# Substitutions in a nanobody modelled against a SUKH-3 immunity protein

A loop tyrosine, offering both an aromatic ring and a hydroxyl group, marked the modelled nanobody site on the SUKH-3 immunity protein of a *Microbacterium keratanolyticum* toxin-antitoxin system. All structures and effects below were computed, with a prediction rather than an assay deciding each outcome.

Target sequence: MKPGSASDVSRVVERLRSAGWQHAPAPAPDANLPARLEGALPDAIAWVSSFGLLSNAAETTWFLSRDDYARADADGFAWDEFEVLSRDAADDPESLAAVAAFWRSHLPILQSVDGAYVYLAVRSDGAVVCGEEPEFEETTVVADSIGHLLDRIIAEPVVPGDIIDRLFFRSAV

Starting nanobody: QVQLVESGGGLVQAEGSLRLSCLVSGDVPLGSDMGWYRQAPGKQREFVARISGYDITFYADSVRGRFTISKDNSKKTLYLQMGSLQPEDTAVYYCRLINRRYYWGQGTQVTVSS

Structure prediction before any mutation:
């Protein structure tokens, strides 16, 4: 739910467009909430529902939108791709259970395949964490909330080499 | 709008070599990762190798040391050099453009005889 005319979403979109990102507005709401979003934090649901596309020009780093959580992972890079990769790499039942427990409490909201595979997820307490291959479940906190993450994206100057720069603003190929 | 066309498959004897090619056409975002997957009869499609926009390579354990992925951006072509081929490598091999969208080729058959 986005009150008022000047929202953090509009400011983030403007900031990212100036860096070459693509944006499309949210489609008309579907009455059916994707199963993975049932019980997710309200600010996470609001965020993923606030756009239809938000991706860098190469489409190698993108935020997940609401409809992305309704798709099966059959033919490509799915919303749960990194969880699947972690499950496939687990070689005993204890490791498999640990992977499952981790992803139940972490909702991915951004994926990057621009080099090493990286993601951002909302943890069940509202913090935003970053994970990176090969140990996806070994994370660092990058923001205390989605709102804090959006403020970091808007902020200038960009701190060279930090995760915000790496995900959103780096120019190297 | 993006098309991926694999070639170079065929019948080869065990311990032999093949080189697969994948020609990319259409509007492809620069920096996209690319990869090879394979599917044996009655099995799920599995990862073989990928190469990032920064030329960093990743391999499945079953092919590490035997297969080499590479690309030629000027020719818009992805390659898979396969050596020390075994009957277990028999599969249809698929090229994939790895980004937010799902782009797959039609596949090329590799058959390794004993």
């Amino acid at each position: 739910m986005k009150p008022g005319s000047a929202s953090d979403v509009s400011r983030v979109v403007e900031r990212l467009r100036s860096a070459g990102w693509q944006h499309a507005p949210a489609p008309a709401p579907d009455a059916n909430l994707p199963a993975r979003l049932e019980g997710a934090l309200p600010d996470a649901i609001a965020w993923v529902s606030s756009f239809g596309l938000l991706s860098n020009a190469a489409e190698t780093t993108w935020f997940l939108s609401r409809d992305d959580y309704a798709r099966a992972d059959a033919d490509g890079f799915a919303w749960d791709e990194f969880e699947v990769l972690s499950r496939d790499a687990a070689d005993d039942p204890e490791s498999l259970a640990a992977v499952a427990a981790f992803w139940r409490s972490h909702l991915p909201i951004l994926q990057s395949v621009d080099g090493a595979y990286v993601y951002l997820a909302v943890r069940s307490d509202g913090a935003v964490v970053c994970g990176e291959e090969p140990e996806f479940e070994e994370t660092t906190v990058v923001a205390d909330s989605i709102g804090h993450l959006l403020d970091r994206i808007i902020a200038e100057p960009v701190v060279p080499g930090d995760i915000i720069d790496r995900l959103f603003f780096r120019s190297a190929v | 709008q993006v098309q991926l066309v694999e070639s170079g498959g065929g019948l080869v004897q065990a311990e032999g070599s093949l080189r697969l090619s994948c020609l990319v056409s259409g509007d492809v975002p620069l920096g996209s990762d690319m990869g090879w997957y394979r599917q044996a009869p009655g099995k799920q499609r599995e990862f073989v190798a990928r190469i990032s926009g920064y030329d960093i390579t990743f391999y499945a354990d079953s092919v590490r040391g035997r297969f080499t992925i590479s690309k030629d951006n000027s020719k818009k072509t992805l390659y898979l050099q396969m050596g020390s081929l075994q009957p277990e490598d028999t599969a249809v091999y698929y090229c994939r453009l790895i980004n937010r969208r799902y782009y797959w080729g039609q596949g090329t058959q590799v058959t390794v005889s004993s």

The tyrosine, target Tyr117, lay in a site made mostly of loops and rich in acidic residues. Each nanobody mutant was compared with the template, the best design up to that point. Numbering is sequential along each chain and follows no antibody scheme.

(1) Glycine was placed at Tyr54 in CDR2, whose tyrosine had packed and hydrogen-bonded with target Asp114 and Arg170. Predicted target engagement was comparable to the template's, and the template was retained. The pose shifted: Gly54 made a backbone hydrogen bond with target Gly115, binder Asp33 reached target Tyr117, and binder Arg50 traded target Glu133 for Glu81. These gains may have offset the losses.

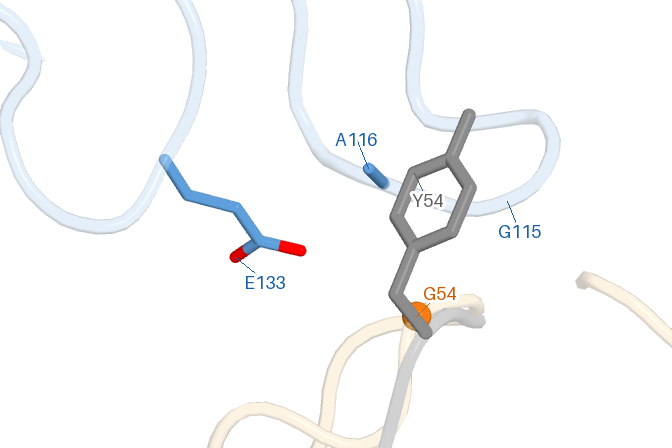
Glycine in place of Tyr54 near target Gly115, Ala116 and Glu133, with the old binder laid onto the new pose (old side chain gray, new orange, target blue). Here and below, any dashes link polar atoms that lie close in one sampled model; the discussion ignores those that don't recur across predictions.

(2) Tryptophan replaced Arg50 in CDR2, which had packed and hydrogen-bonded with target Tyr117 and formed a salt bridge with Glu133. Owing to this substitution, the modelled complex weakened greatly, and the mutant was discarded. No reliable pose emerged. A bulky, neutral ring probably could not replace the charge pairing.

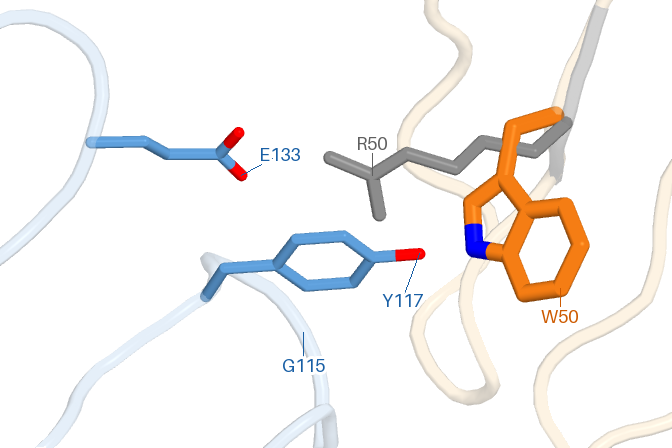
Tryptophan in place of Arg50, laid onto the template's pose, with target Gly115, Tyr117 and Glu133.

(3) Alanine was substituted for Gly31 in CDR1, which had only grazed target Thr60. Following this change, the target was predicted to be bound less well, so the template stood. Ala31 made no consistent contact, and the contacts did not explain the decline.

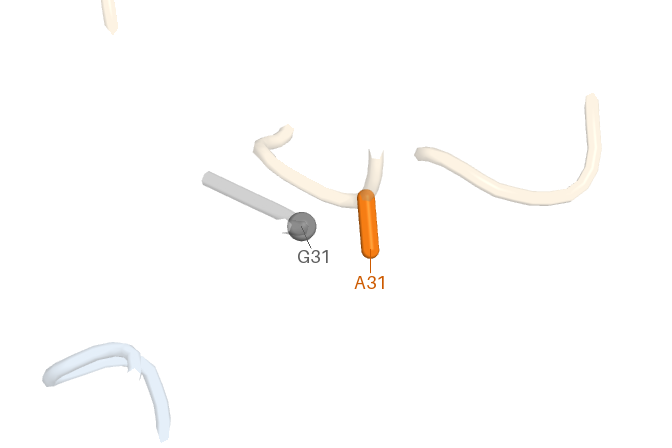
Alanine in place of Gly31, with no target residue close enough to draw.

(4) Phenylalanine replaced Arg100 in CDR3, which had rested against target Leu53 and Trp62 and made a backbone hydrogen bond with Glu59. The substitution seemed to diminish predicted affinity sharply and was dropped. The mutant could not be placed with confidence. A rigid ring may have been a poor substitute for a flexible, charged chain beside these acidic surroundings.

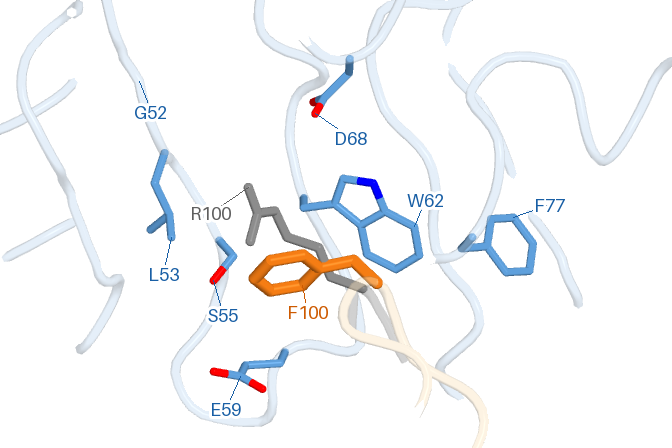
Phenylalanine in place of Arg100, with target Leu53, Glu59, Trp62 and Asp68.

(5) Phenylalanine took the place of Arg96 in CDR3, which had lain against target Gly76. This mutant roughly matched the template in predicted binding and was not adopted. Phe96 merely brushed target Tyr117. Binder Arg100 gained a salt bridge to target Asp68 while binder Arg101 lost one to Glu59, among other exchanges that may have cancelled out.

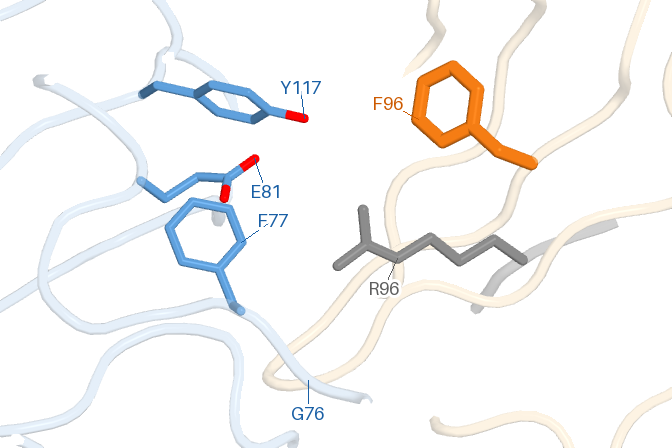
Phenylalanine in place of Arg96, with target Gly76, Phe77, Glu81 and Tyr117.

(6) Leucine was tried in place of Arg100, the residue against target Leu53, Glu59 and Trp62. It made predicted binding weaker and was rejected. Again the pose was uncertain, suggesting that hydrophobic character alone was insufficient here.

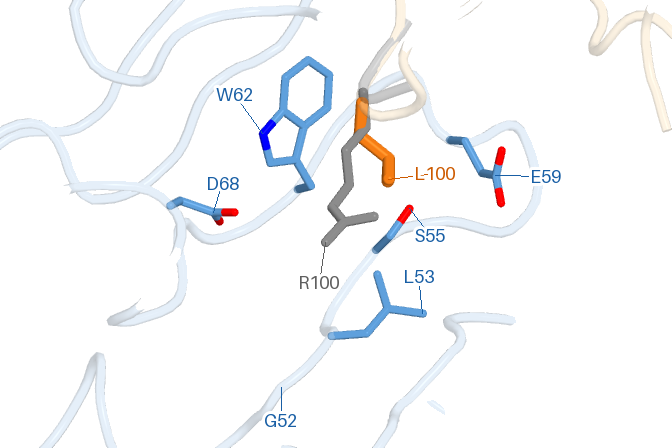
Leucine in place of Arg100, with target Leu53, Glu59, Trp62 and Asp68.

(7) Histidine replaced Arg50, the partner of target Tyr117 and Glu133. Predicted engagement was reduced, leaving the template unchanged. No dependable pose was obtained. Histidine, shorter and mostly uncharged, presumably could not sustain the salt bridge.

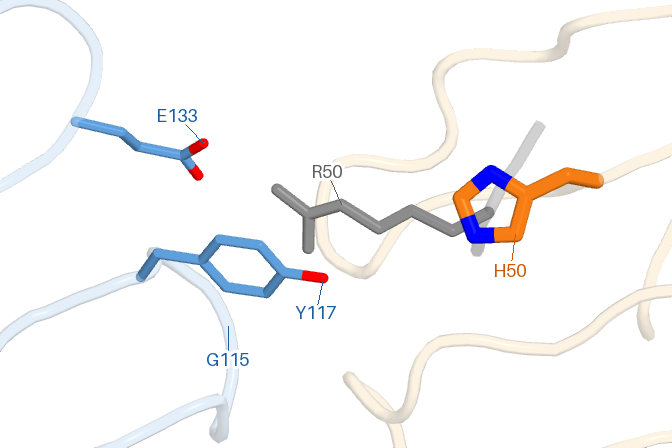
Histidine in place of Arg50, with target Gly115, Tyr117 and Glu133.

(8) Isoleucine was next put in place of Arg50, beside target Tyr117 and Glu133. With this substitution the modelled complex became far weaker, and the mutant was set aside. Its position on the target was unresolved, probably because a branched hydrocarbon offered neither charge nor hydrogen bonds.

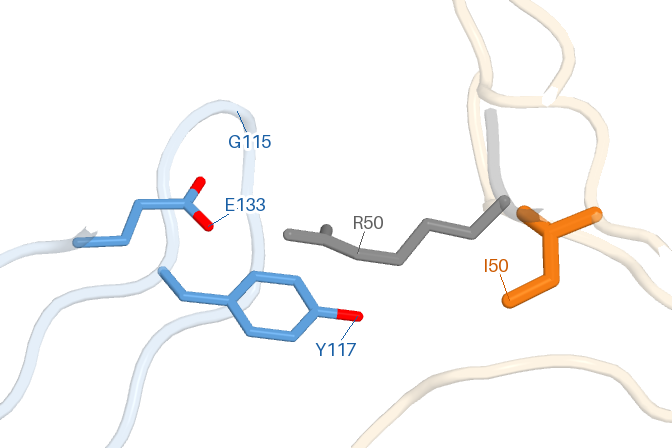
Isoleucine in place of Arg50, with target Gly115, Tyr117 and Glu133.

(9) Threonine replaced Ser52 in CDR2, which had packed against target Gly115. The target was then predicted to be bound less well, and serine was kept. Thr52 held no stable contact, and binder Phe58 left target Glu133. The added methyl group may have disturbed a close fit.

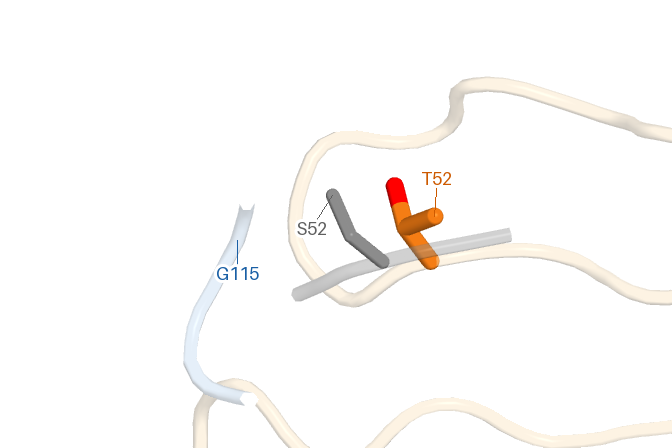
Threonine in place of Ser52, with target Gly115.

(10) Aspartate was introduced in place of Ile98 in CDR3, which had packed against target Phe77 and Val113. The substitution appeared to enhance predicted affinity, and this mutant became the template. Asp98 kept both contacts and added a hydrogen bond to target Tyr117, while binder Tyr102 gained a backbone hydrogen bond with target Asp75. These bonds plausibly outweighed a new, potentially repulsive approach of binder Asp33 to target Glu133.

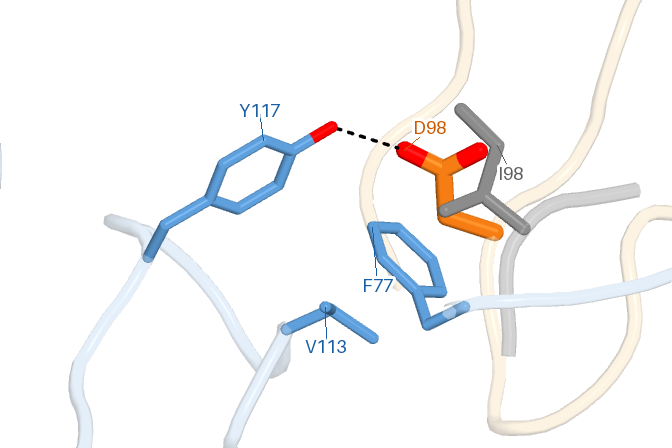
Aspartate in place of Ile98, with target Phe77, Val113 and Tyr117.

(11) Threonine replaced Arg50, which in this template still lay on target Tyr117 and paired with Glu133. The mutant underperformed the template in predicted binding and was discarded. Thr50 made no lasting contact, binder Phe58 lost target Glu133, and binder Asp98 lost target Phe77. Like the other replacements at this position, threonine lacked arginine's combination of reach and charge, the likely cause.

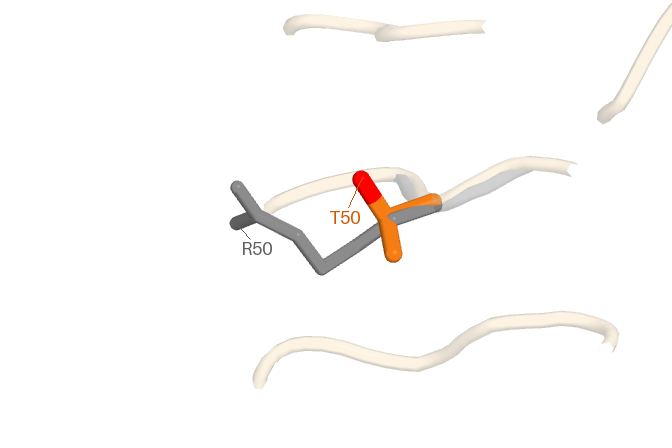
Threonine in place of Arg50, with the old binder laid onto the new pose and no target residue close enough to draw.

(12) Leucine in place of Phe58 (CDR2) was combined with serine in place of Arg100. Phe58 had touched target Glu133, while Arg100 had contacted target Leu53, Glu59, Trp62 and Phe77 and paired with Asp68. Together the substitutions made predicted binding weaker, and neither was kept. Leu58 lay against target Leu85 and Ala89. Ser100 hydrogen-bonded with target Glu59 and touched Trp62, but the salt bridge was gone. Its loss may have mattered, although the two effects could not be separated.

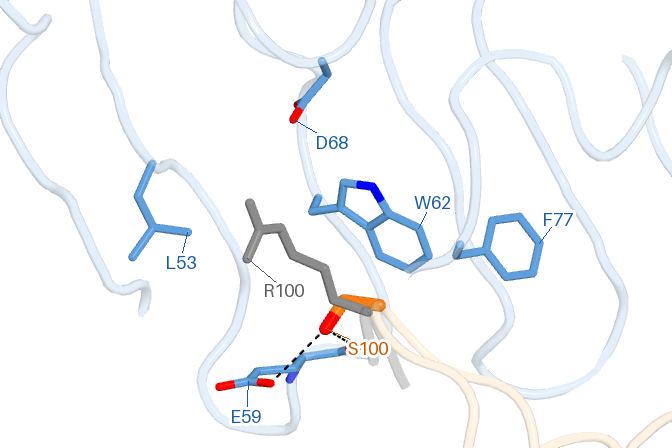
Serine in place of Arg100, with target Leu53, Glu59, Trp62, Asp68 and Phe77.

(13) Leucine replaced Tyr102 in CDR3, which had packed against target Asp75, Gly76 and Phe77 and hydrogen-bonded with Glu81 and the Asp75 backbone. Predicted engagement improved, and the substitution was carried forward. Leu102 touched only target Gly76 and Phe77. A smaller nonpolar chain may have fitted better, but the contacts, which were only lost, did not account for the gain.

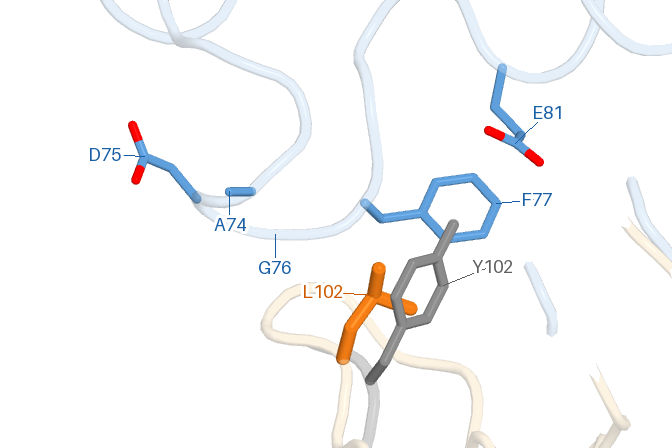
Leucine in place of Tyr102, with target Asp75, Gly76, Phe77 and Glu81.

(14) Arginine was substituted for Asn99 in CDR3, which had rested on target Glu59. Owing to this change, the modelled complex strengthened, giving a new template. Arg99 hydrogen-bonded to the backbone of target Ala58 and packed against Thr60. Binder Gly53 and Tyr54 also gained backbone hydrogen bonds with target Gly115. The longer chain probably helped by reaching a backbone acceptor, as it formed no salt bridge.

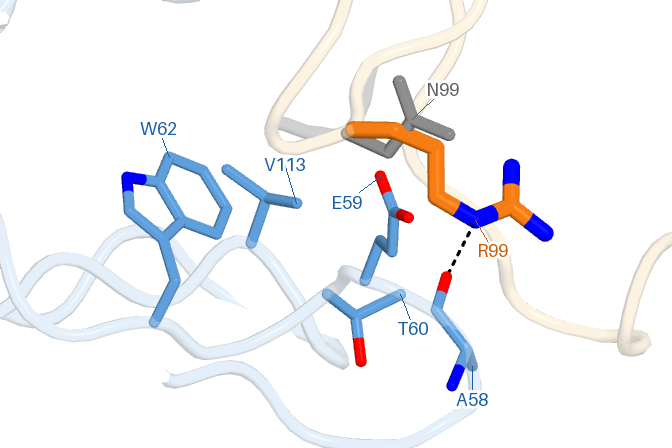
Arginine in place of Asn99, with target Ala58, Glu59 and Thr60.

(15) Asparagine in place of Gly31 was paired with isoleucine in place of Asp33, both in CDR1. Gly31 had skimmed target Gly115, and Asp33 had packed against target Val113 and Tyr117. Following these substitutions, the target was predicted to be bound better, and both were kept. Asn31 hydrogen-bonded to target Asp114 and lay against Gly115, while Ile33 covered target Val113, Gly115, Ala116 and Tyr117. Binder Tyr54 lost its backbone bond to Gly115. The new polar contact, broader packing or removal of an acid could each have contributed, but neither substitution was tested alone.

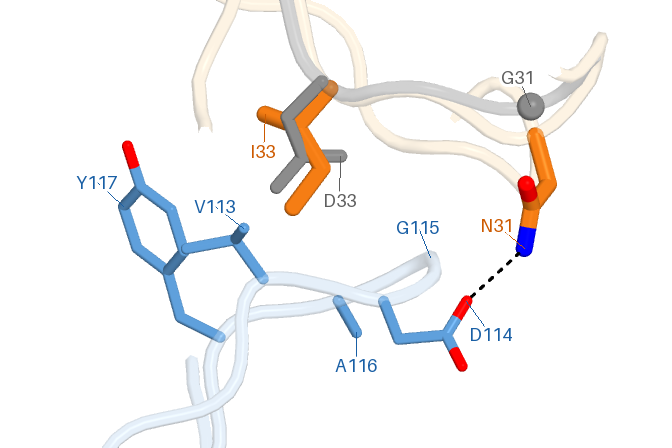
Asparagine in place of Gly31 and isoleucine in place of Asp33, with target Val113, Asp114, Gly115, Ala116 and Tyr117.

The best design overall carried Asn31, Ile33, Asp98, Arg99 and Leu102. It was predicted to bind far better than the starting nanobody, through a confidently modelled interface.

Final nanobody: QVQLVESGGGLVQAEGSLRLSCLVSGDVPLNSIMGWYRQAPGKQREFVARISGYDITFYADSVRGRFTISKDNSKKTLYLQMGSLQPEDTAVYYCRLDRRRLYWGQGTQVTVSS

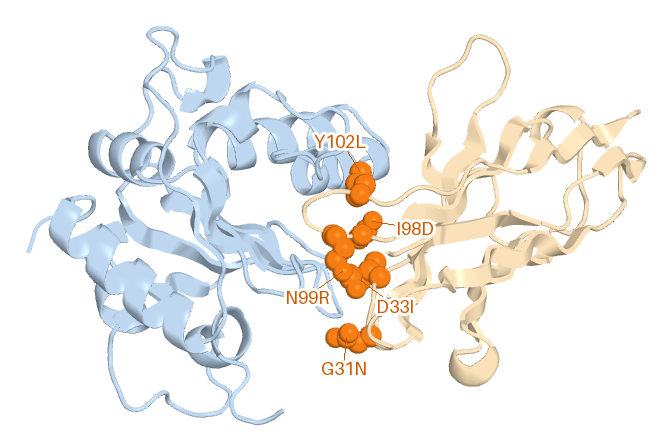
The final complex, with the target pale blue, the binder pale orange and side chains differing from the start as orange spheres.

For this target, the predictions favored two long, positively charged binder side chains: Arg50 across target Tyr117 and Glu133, and Arg100 against target Leu53, Trp62 and Glu59. They also favored a short hydrogen-bond acceptor at binder position 98 for target Tyr117, a long donor at 99 for the target Ala58 backbone, and leucine at 102 over target Gly76 and Phe77. Along the target loop from Val113 to Tyr117, an amide at binder 31 and a hydrophobic chain at 33 were favored as a pair. Binder positions 54 and 96 each tolerated the one substitution tried. The predictions argued against alanine at 31, threonine at 52 and, most strongly, neutral replacements for Arg50 or Arg100.